# Mutating a nanobody against a PD-(D/E)XK endonuclease

The surface this nanobody covered was rich in charge, with a short acidic helix lying among arginines, lysines and aromatic side chains. It belongs to the target, a group I intron-associated PD-(D/E)XK endonuclease from Caldifermentibacillus hisashii, of which the sequence shown may be one domain. None of these binders was made or assayed, and all structures and binding effects are predictions.

Target: MANEAITKGRHAELIAITALLANGWTVMEPTAPDVYDLGITRPGSTEFRRVQVKMARLRHKDGTDWVVVNGTRNNGEYYGTDEIDYFIGVHDGVAYMFKNRGLSEYWCKPSELDERWTRLDASITNLSEAI

Starting nanobody: QVQLAETGGGLVQPGGARTLSCAASESISIFYLMGWYRQAPGKPRELVAEITSSGRTFYGDSLKGRFTISRDNAANTVNLQMNNLAPEDTALYYCNAVIRRDDEIYSYWGQGTQVTVSS

Computed backbone of the complex, before any changes:
């Protein structure tokens, strides 16, 4: 039986993969465990971007709800900006992408997610046009 | 290439105030997010303050309302007003700016400016 935490983590990764594909990214996964969960590139680009996927947590503070993404590894070390290019925080089934800035946590109000982070819509409308 | 330059650092006495300024080589209006971050020796980098292009602000948890971030479009700067400074505020303060371009996200860092609060 799959561990609940492992299943939730993989579910978040699959949401991120689906959203990245719908937004025209080529998506790769490391065969062996690495510092990043996903590698991504744009068609026609030689640039490889490393992505860490995190399930966002909802925290209540000062009468307000916050979406929080942890920017640390399981051992508490921070991801270097030379190791991880982007985080994808998965909140309420939606993937939000933002730049790794070497912080331990990233906090955003739900009403500000689209302004402070980049929403990746999971619809593949544009992909169906290409086919 | 975007360049950011921080000014306003230096030595300050406990309880004092200081304003940091971040000048950008491009119009600050192109960045959807700009902010101030700090790092003390042997400690991880932490968020001090962020401001969006619409003027919404966010502050690091430990600052307790002592710091205020603002945009000055006329001067093309993002400023950090720091009040009631304490020795624990001693750090190298960095400016960061974030842009969306060609469906990618880019960020740029300044060199940092040192703030030292005497103990």

Residues are numbered sequentially along each chain, not by an antibody scheme. Every mutation was in the binder, and the starting design served as the first running best.

## Trial 1: N96T and R100F

In CDR3, Asn96 grazed the target's Arg101, while Arg100 hydrogen-bonded to the target's Thr118 and the backbone of Asp114 and Trp117. Carrying N96T and R100F, the binder was predicted to be much weaker than the running best. No reliable pose emerged. Phenylalanine cannot donate arginine's side-chain hydrogen bonds, a plausible cause, though N96T may have contributed.

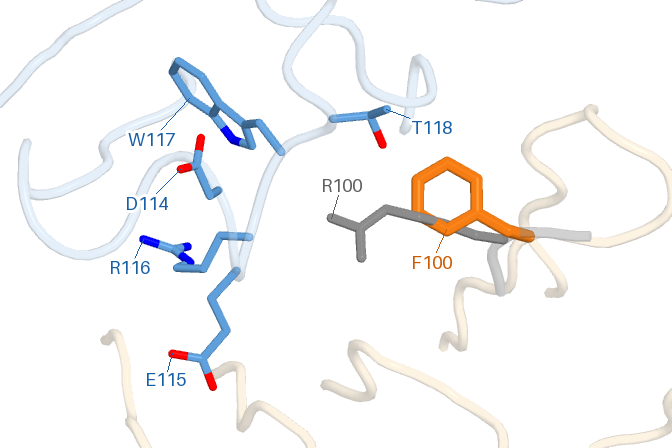
R100F overlaid on the earlier pose near target Asp114, Trp117 and Thr118, with the old side chain gray, the new one orange and target residues blue. In every panel, a dashed line is a polar contact in that particular model; the discussion ignores those that don't recur across predictions.

## Trial 2: R56Y and N96Q

Arg56 in CDR2 formed salt bridges with the target's Glu112 and Glu115, and Asn96 lay at the edge of target Arg101. Per the model, R56Y with N96Q probably lowered affinity sharply. The binder could not be placed with confidence. Losing a positive charge beside two glutamates seemed costly, but neither mutation was tried alone.

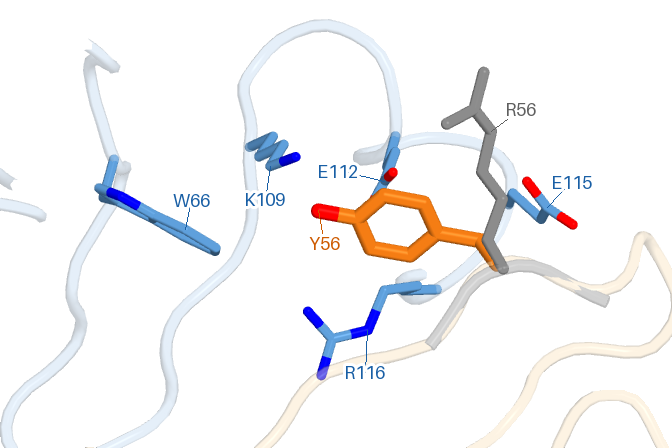
R56Y overlaid on the earlier pose near target Glu112, Glu115 and Arg116.

## Trial 3: R100K

This mutation kept the charge of Arg100, which bonded to target Asp114, Trp117 and Thr118. With R100K, the binder was expected to bind less avidly. Its placement became uncertain. Charge alone was apparently insufficient: arginine's flat guanidinium group can reach several acceptors at once, which lysine's single amine does less readily.

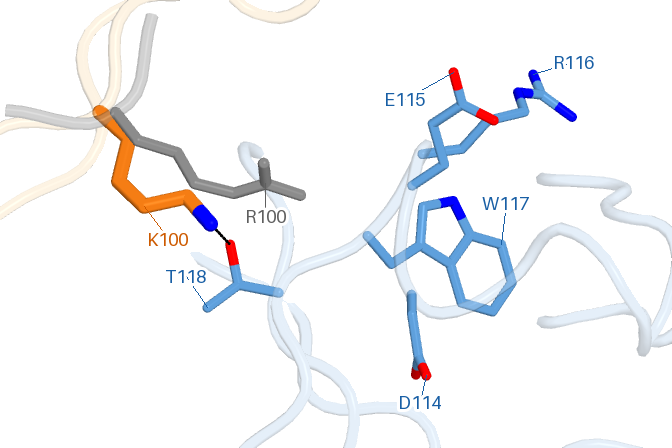
R100K beside target Asp114, Trp117 and Thr118.

## Trial 4: Y32T and I105V

Tyr32 in CDR1 rested on the target's Arg116. Ile105 in CDR3 packed against target Tyr86, Met97 and Lys99, and its backbone bonded to Tyr86. The Y32T/I105V variant was predicted to bind far less strongly. It had no dependable pose. Both side chains shrank, so either could have left a gap in the packing.

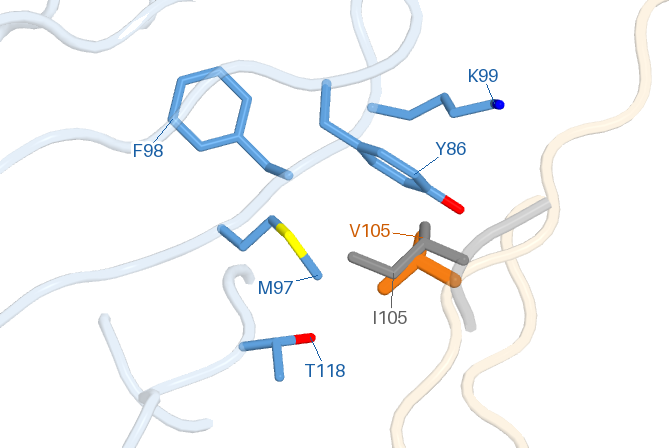
I105V beside target Tyr86, Met97 and Lys99.

## Trial 5: L33R and S107G

Leu33 in CDR1 brushed the target's Arg101 and Arg116, and Ser107 in CDR3 lay against target Lys99. Carrying L33R and S107G, the binder was a much weaker one in the model. No clear arrangement was found. Arginine may have fitted poorly in leucine's place, and glycine may have loosened CDR3.

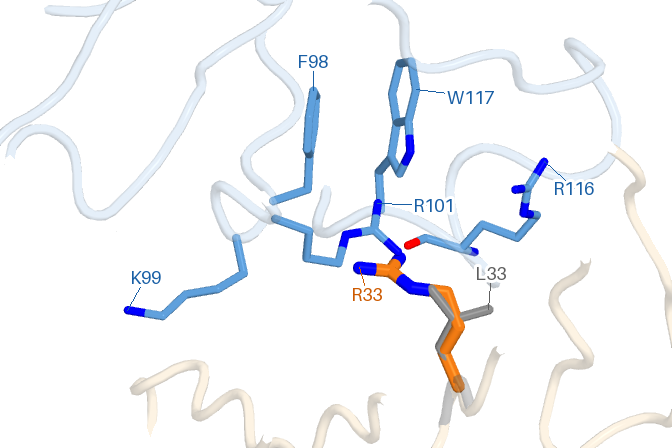
L33R overlaid on the earlier pose near target Arg101 and Arg116.

## Trial 6: L33M and E50Y

Glu50 in CDR2 formed salt bridges with target Arg101 and Arg116, the same pair that Leu33 skimmed. Per the model, L33M with E50Y probably cut affinity steeply. The docking was unresolved. Removing the negative charge shared by two arginines was a likely reason, although methionine's part could not be separated.

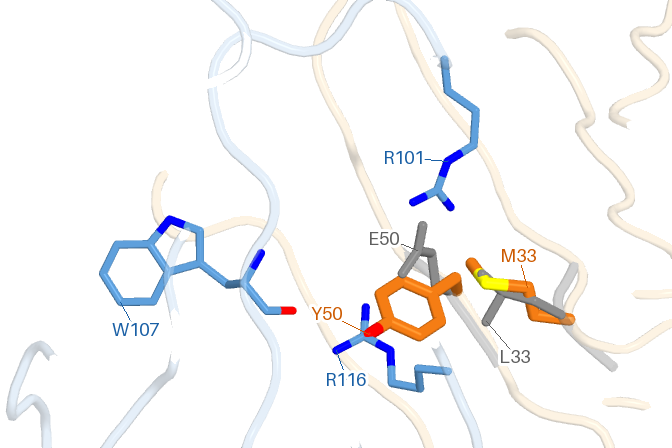
E50Y and L33M overlaid on the earlier pose near target Arg101, Trp107 and Arg116.

## Trial 7: D103A

The binder's Asp103, in CDR3, made a backbone hydrogen bond to target Arg42 but no salt bridge. With D103A, the binder was predicted to bind more avidly, and it became the running best. Alanine packed against Arg42 in place of that bond. Perhaps an unpaired carboxylate was costly to bring to the interface, whereas a methyl group could rest on the arginine.

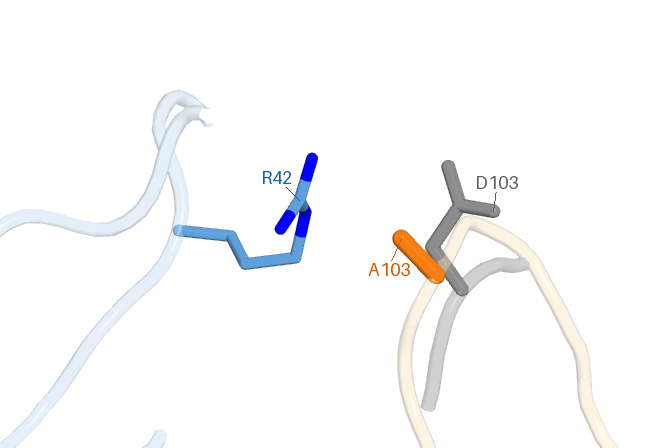
D103A beside target Arg42.

## Trial 8: L33D

Leu33, only lightly touching target Arg101 and Arg116, was now changed alone. The L33D variant was computed to bind far less strongly. It lacked a trustworthy pose, despite placing an acid near two arginines. The sparse contacts did not explain this; leucine may have supported the binder's own loops.

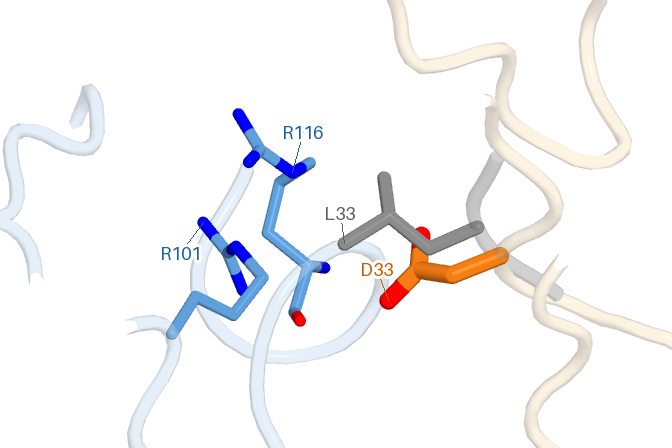
L33D beside target Arg101 and Arg116.

## Trial 9: S53R and Y106W

Ser53 in CDR2 had no lasting target contact, and Tyr106 in CDR3 just reached target Arg49. Carrying S53R and Y106W, the binder was predicted to be stronger than the running best, and replaced it. Trp106 packed on Arg49, Arg53 grazed target Glu115, and the backbone of Ala103 bonded to Arg42 again. A broad indole ring suits an arginine, and added positive charge suits an acidic helix, so either may have helped.

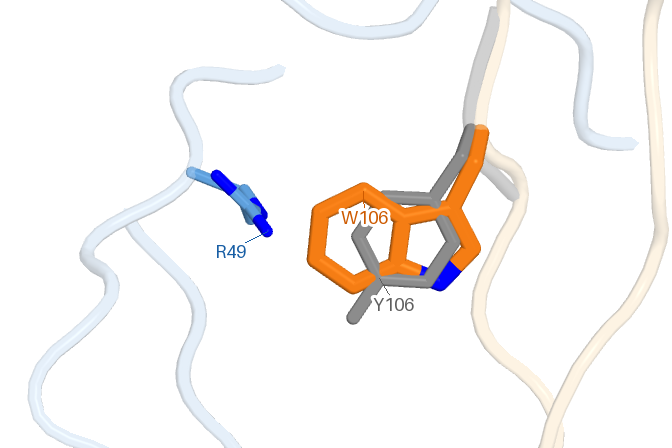
Y106W beside target Arg49.

## Trial 10: Y32R and S54K

Tyr32 now only brushed target Glu115, Arg116 and Thr118, while Ser54 in CDR2 hydrogen-bonded to Glu115. Per the model, Y32R with S54K probably lowered affinity greatly.

Arg32 bonded to target Thr118 and the backbone of Asp114, Glu115 and Trp117, and the binder's Arg56 gained packing on Glu115. However, Lys54 scarcely reached Glu115, Thr52 lost its packing on target Arg116, and Arg100 lost its bonds to Trp117 and Thr118. The binder's Arg32 and Arg100 appeared to compete for partners.

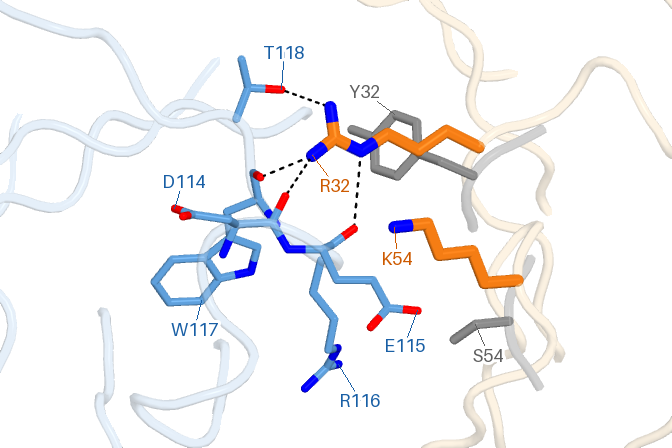
Y32R and S54K beside target Asp114, Glu115, Trp117 and Thr118.

## Trial 11: D102G and E104R

In CDR3, Asp102 made no consistent target contact, whereas Glu104 packed on target Trp25 and Arg42 and formed a salt bridge with Arg49. With D102G and E104R, the binder was expected to bind much less avidly. The model settled on no convincing complex. Reversing a charge beside two arginines probably caused repulsion, and glycine may have added flexibility.

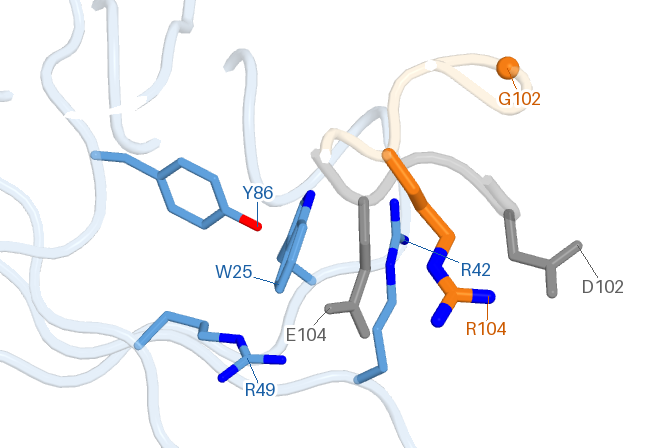
E104R and D102G overlaid on the earlier pose near target Trp25, Arg42 and Arg49.

## Trial 12: R100K and E104D

Both mutations preserved charge: Arg100 bonded to the target's Asp114, Trp117 and Thr118, and Glu104 paired with its Arg49. The R100K/E104D variant was predicted to bind far less strongly. Its orientation was uncertain. R100K had already been unfavorable alone, and the shorter aspartate may also have struggled to reach Arg49.

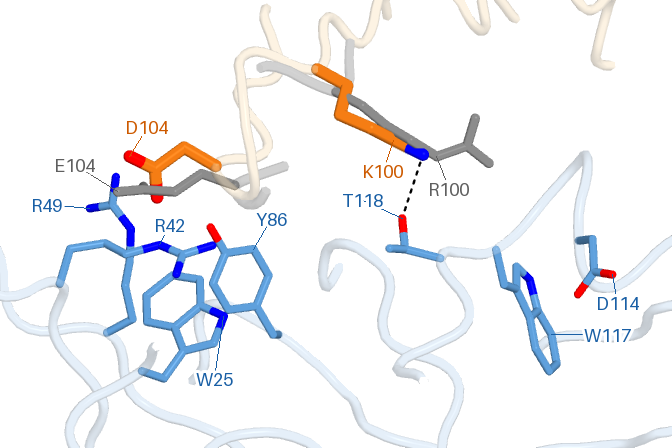
E104D and R100K with target Arg49, Asp114, Trp117 and Thr118.

## Trial 13: Y32R

Tyr32, on the fringe of target Glu115, Arg116 and Thr118, was replaced without S54K. Carrying Y32R alone, the binder was much weaker than the running best in the model.

Arg32 made the same bonds as in trial 10, and Arg100 again lost its bond to target Trp117. The binder's Leu47 and Thr52 also lost packing on target Leu103 and Arg116, respectively. The new hydrogen bonds apparently came at the expense of existing contacts.

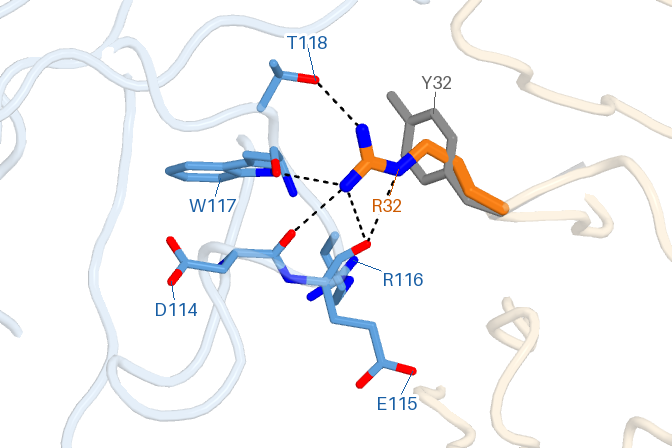
Y32R beside target Asp114, Glu115, Trp117 and Thr118.

## Trial 14: Y32F and T52N

Tyr32 made only glancing contacts, while Thr52 in CDR2 hydrogen-bonded to target Glu115 and packed on Glu115 and Arg116. Per the model, Y32F with T52N probably reduced affinity severely.

Phe32 packed on those two target residues, but Asn52 hardly touched Glu115, and Ser54 lost its bond to it. The binder's Phe58 exchanged target Trp66 and Trp107 for Glu112. This suggested that CDR2 had shifted, though neither mutation was isolated.

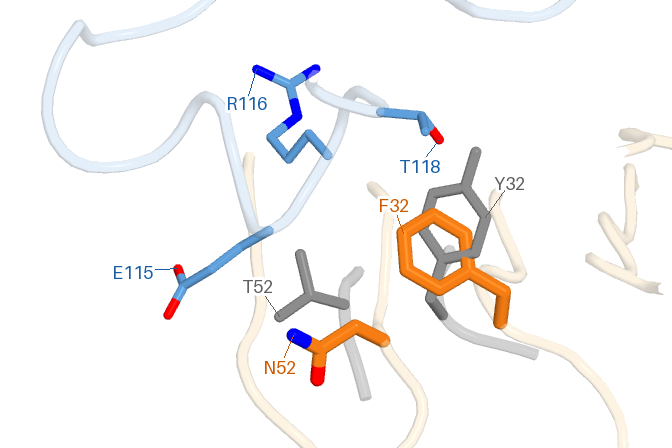
Y32F and T52N beside target Glu115, Arg116 and Thr118.

## Trial 15: T52E and S107N

Thr52 bonded to the target's Glu115, and Ser107 rested on its Lys99. With T52E and S107N, the binder was predicted to bind far less avidly. No credible pose remained. A glutamate facing Glu115 would trade a hydrogen bond for repulsion; asparagine's share of the loss was unknown.

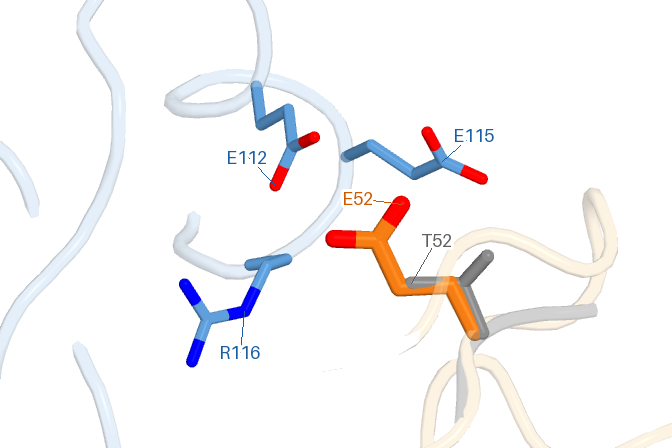
T52E overlaid on the earlier pose near target Glu112, Glu115 and Arg116.

## Trial 16: F58I and S107D

Phe58 in CDR2 packed on target Trp66, Trp107 and Arg116, and Ser107 touched target Lys99. The F58I/S107D variant was predicted to bind more strongly, and became the running best.

Asp107 added a salt bridge with Lys99, while Ile58 kept Trp66 and Arg116 but gave up Trp107. The binder's Arg56 gained a backbone hydrogen bond to Arg116, and Leu47 lost its packing on target Leu103. The salt bridge, unavailable to glycine or asparagine, was a plausible benefit, but the credit belonged to the pair.

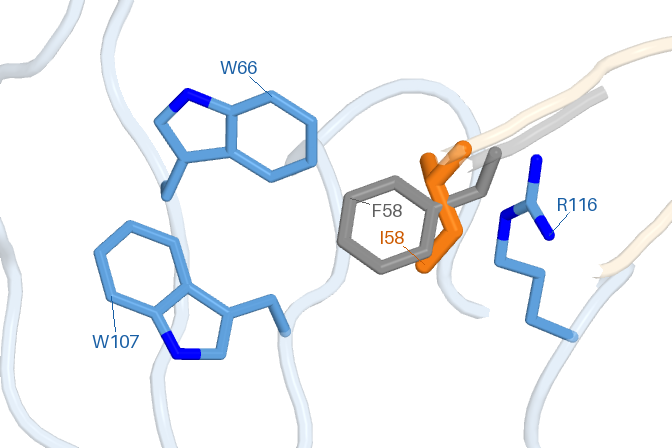
F58I beside target Trp66, Trp107 and Arg116.

## The overall best design

The best design carried S53R, F58I, D103A, Y106W and S107D. It had a confidently modelled interface and was predicted to bind far better than the start.

Final nanobody: QVQLAETGGGLVQPGGARTLSCAASESISIFYLMGWYRQAPGKPRELVAEITRSGRTIYGDSLKGRFTISRDNAANTVNLQMNNLAPEDTALYYCNAVIRRDAEIWDYWGQGTQVTVSS

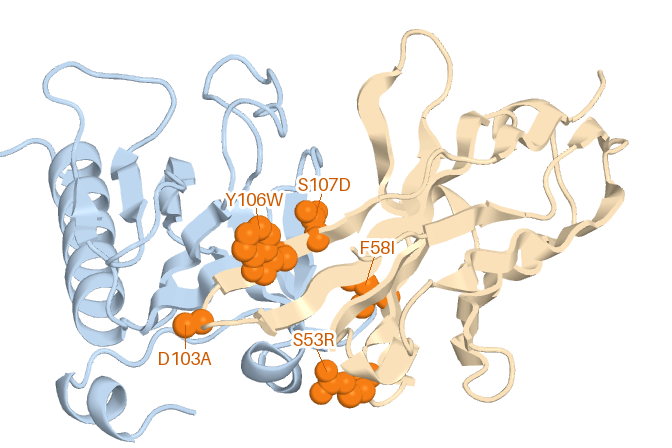
The final complex, with the target pale blue, the binder pale orange and the mutated side chains as orange spheres.

## What this target wants from a binder

The predictions favored matching charges patch by patch. The binder's Glu50 paired with target Arg101 and Arg116, Glu104 with Arg49, Asp107 with Lys99, and framework Asp61 with Lys61. Facing the target's Glu112 and Glu115, they favored Arg56 and the small hydroxyl side chains of Thr52 and Ser54. Position 100 called for arginine's multiple hydrogen bonds.

Packing came from the binder's Ile105 on target Tyr86 and Met97, Trp106 on Arg49, Ile58 on Trp66, and framework Tyr37 and Trp109 on Arg101. Alanine was preferred to aspartate at binder position 103.

Single mutations argued against lysine at binder position 100, aspartate at 33 and arginine at 32. Paired mutations cautioned, less conclusively, against breaking salt bridges, placing like charges together or trimming Ile105.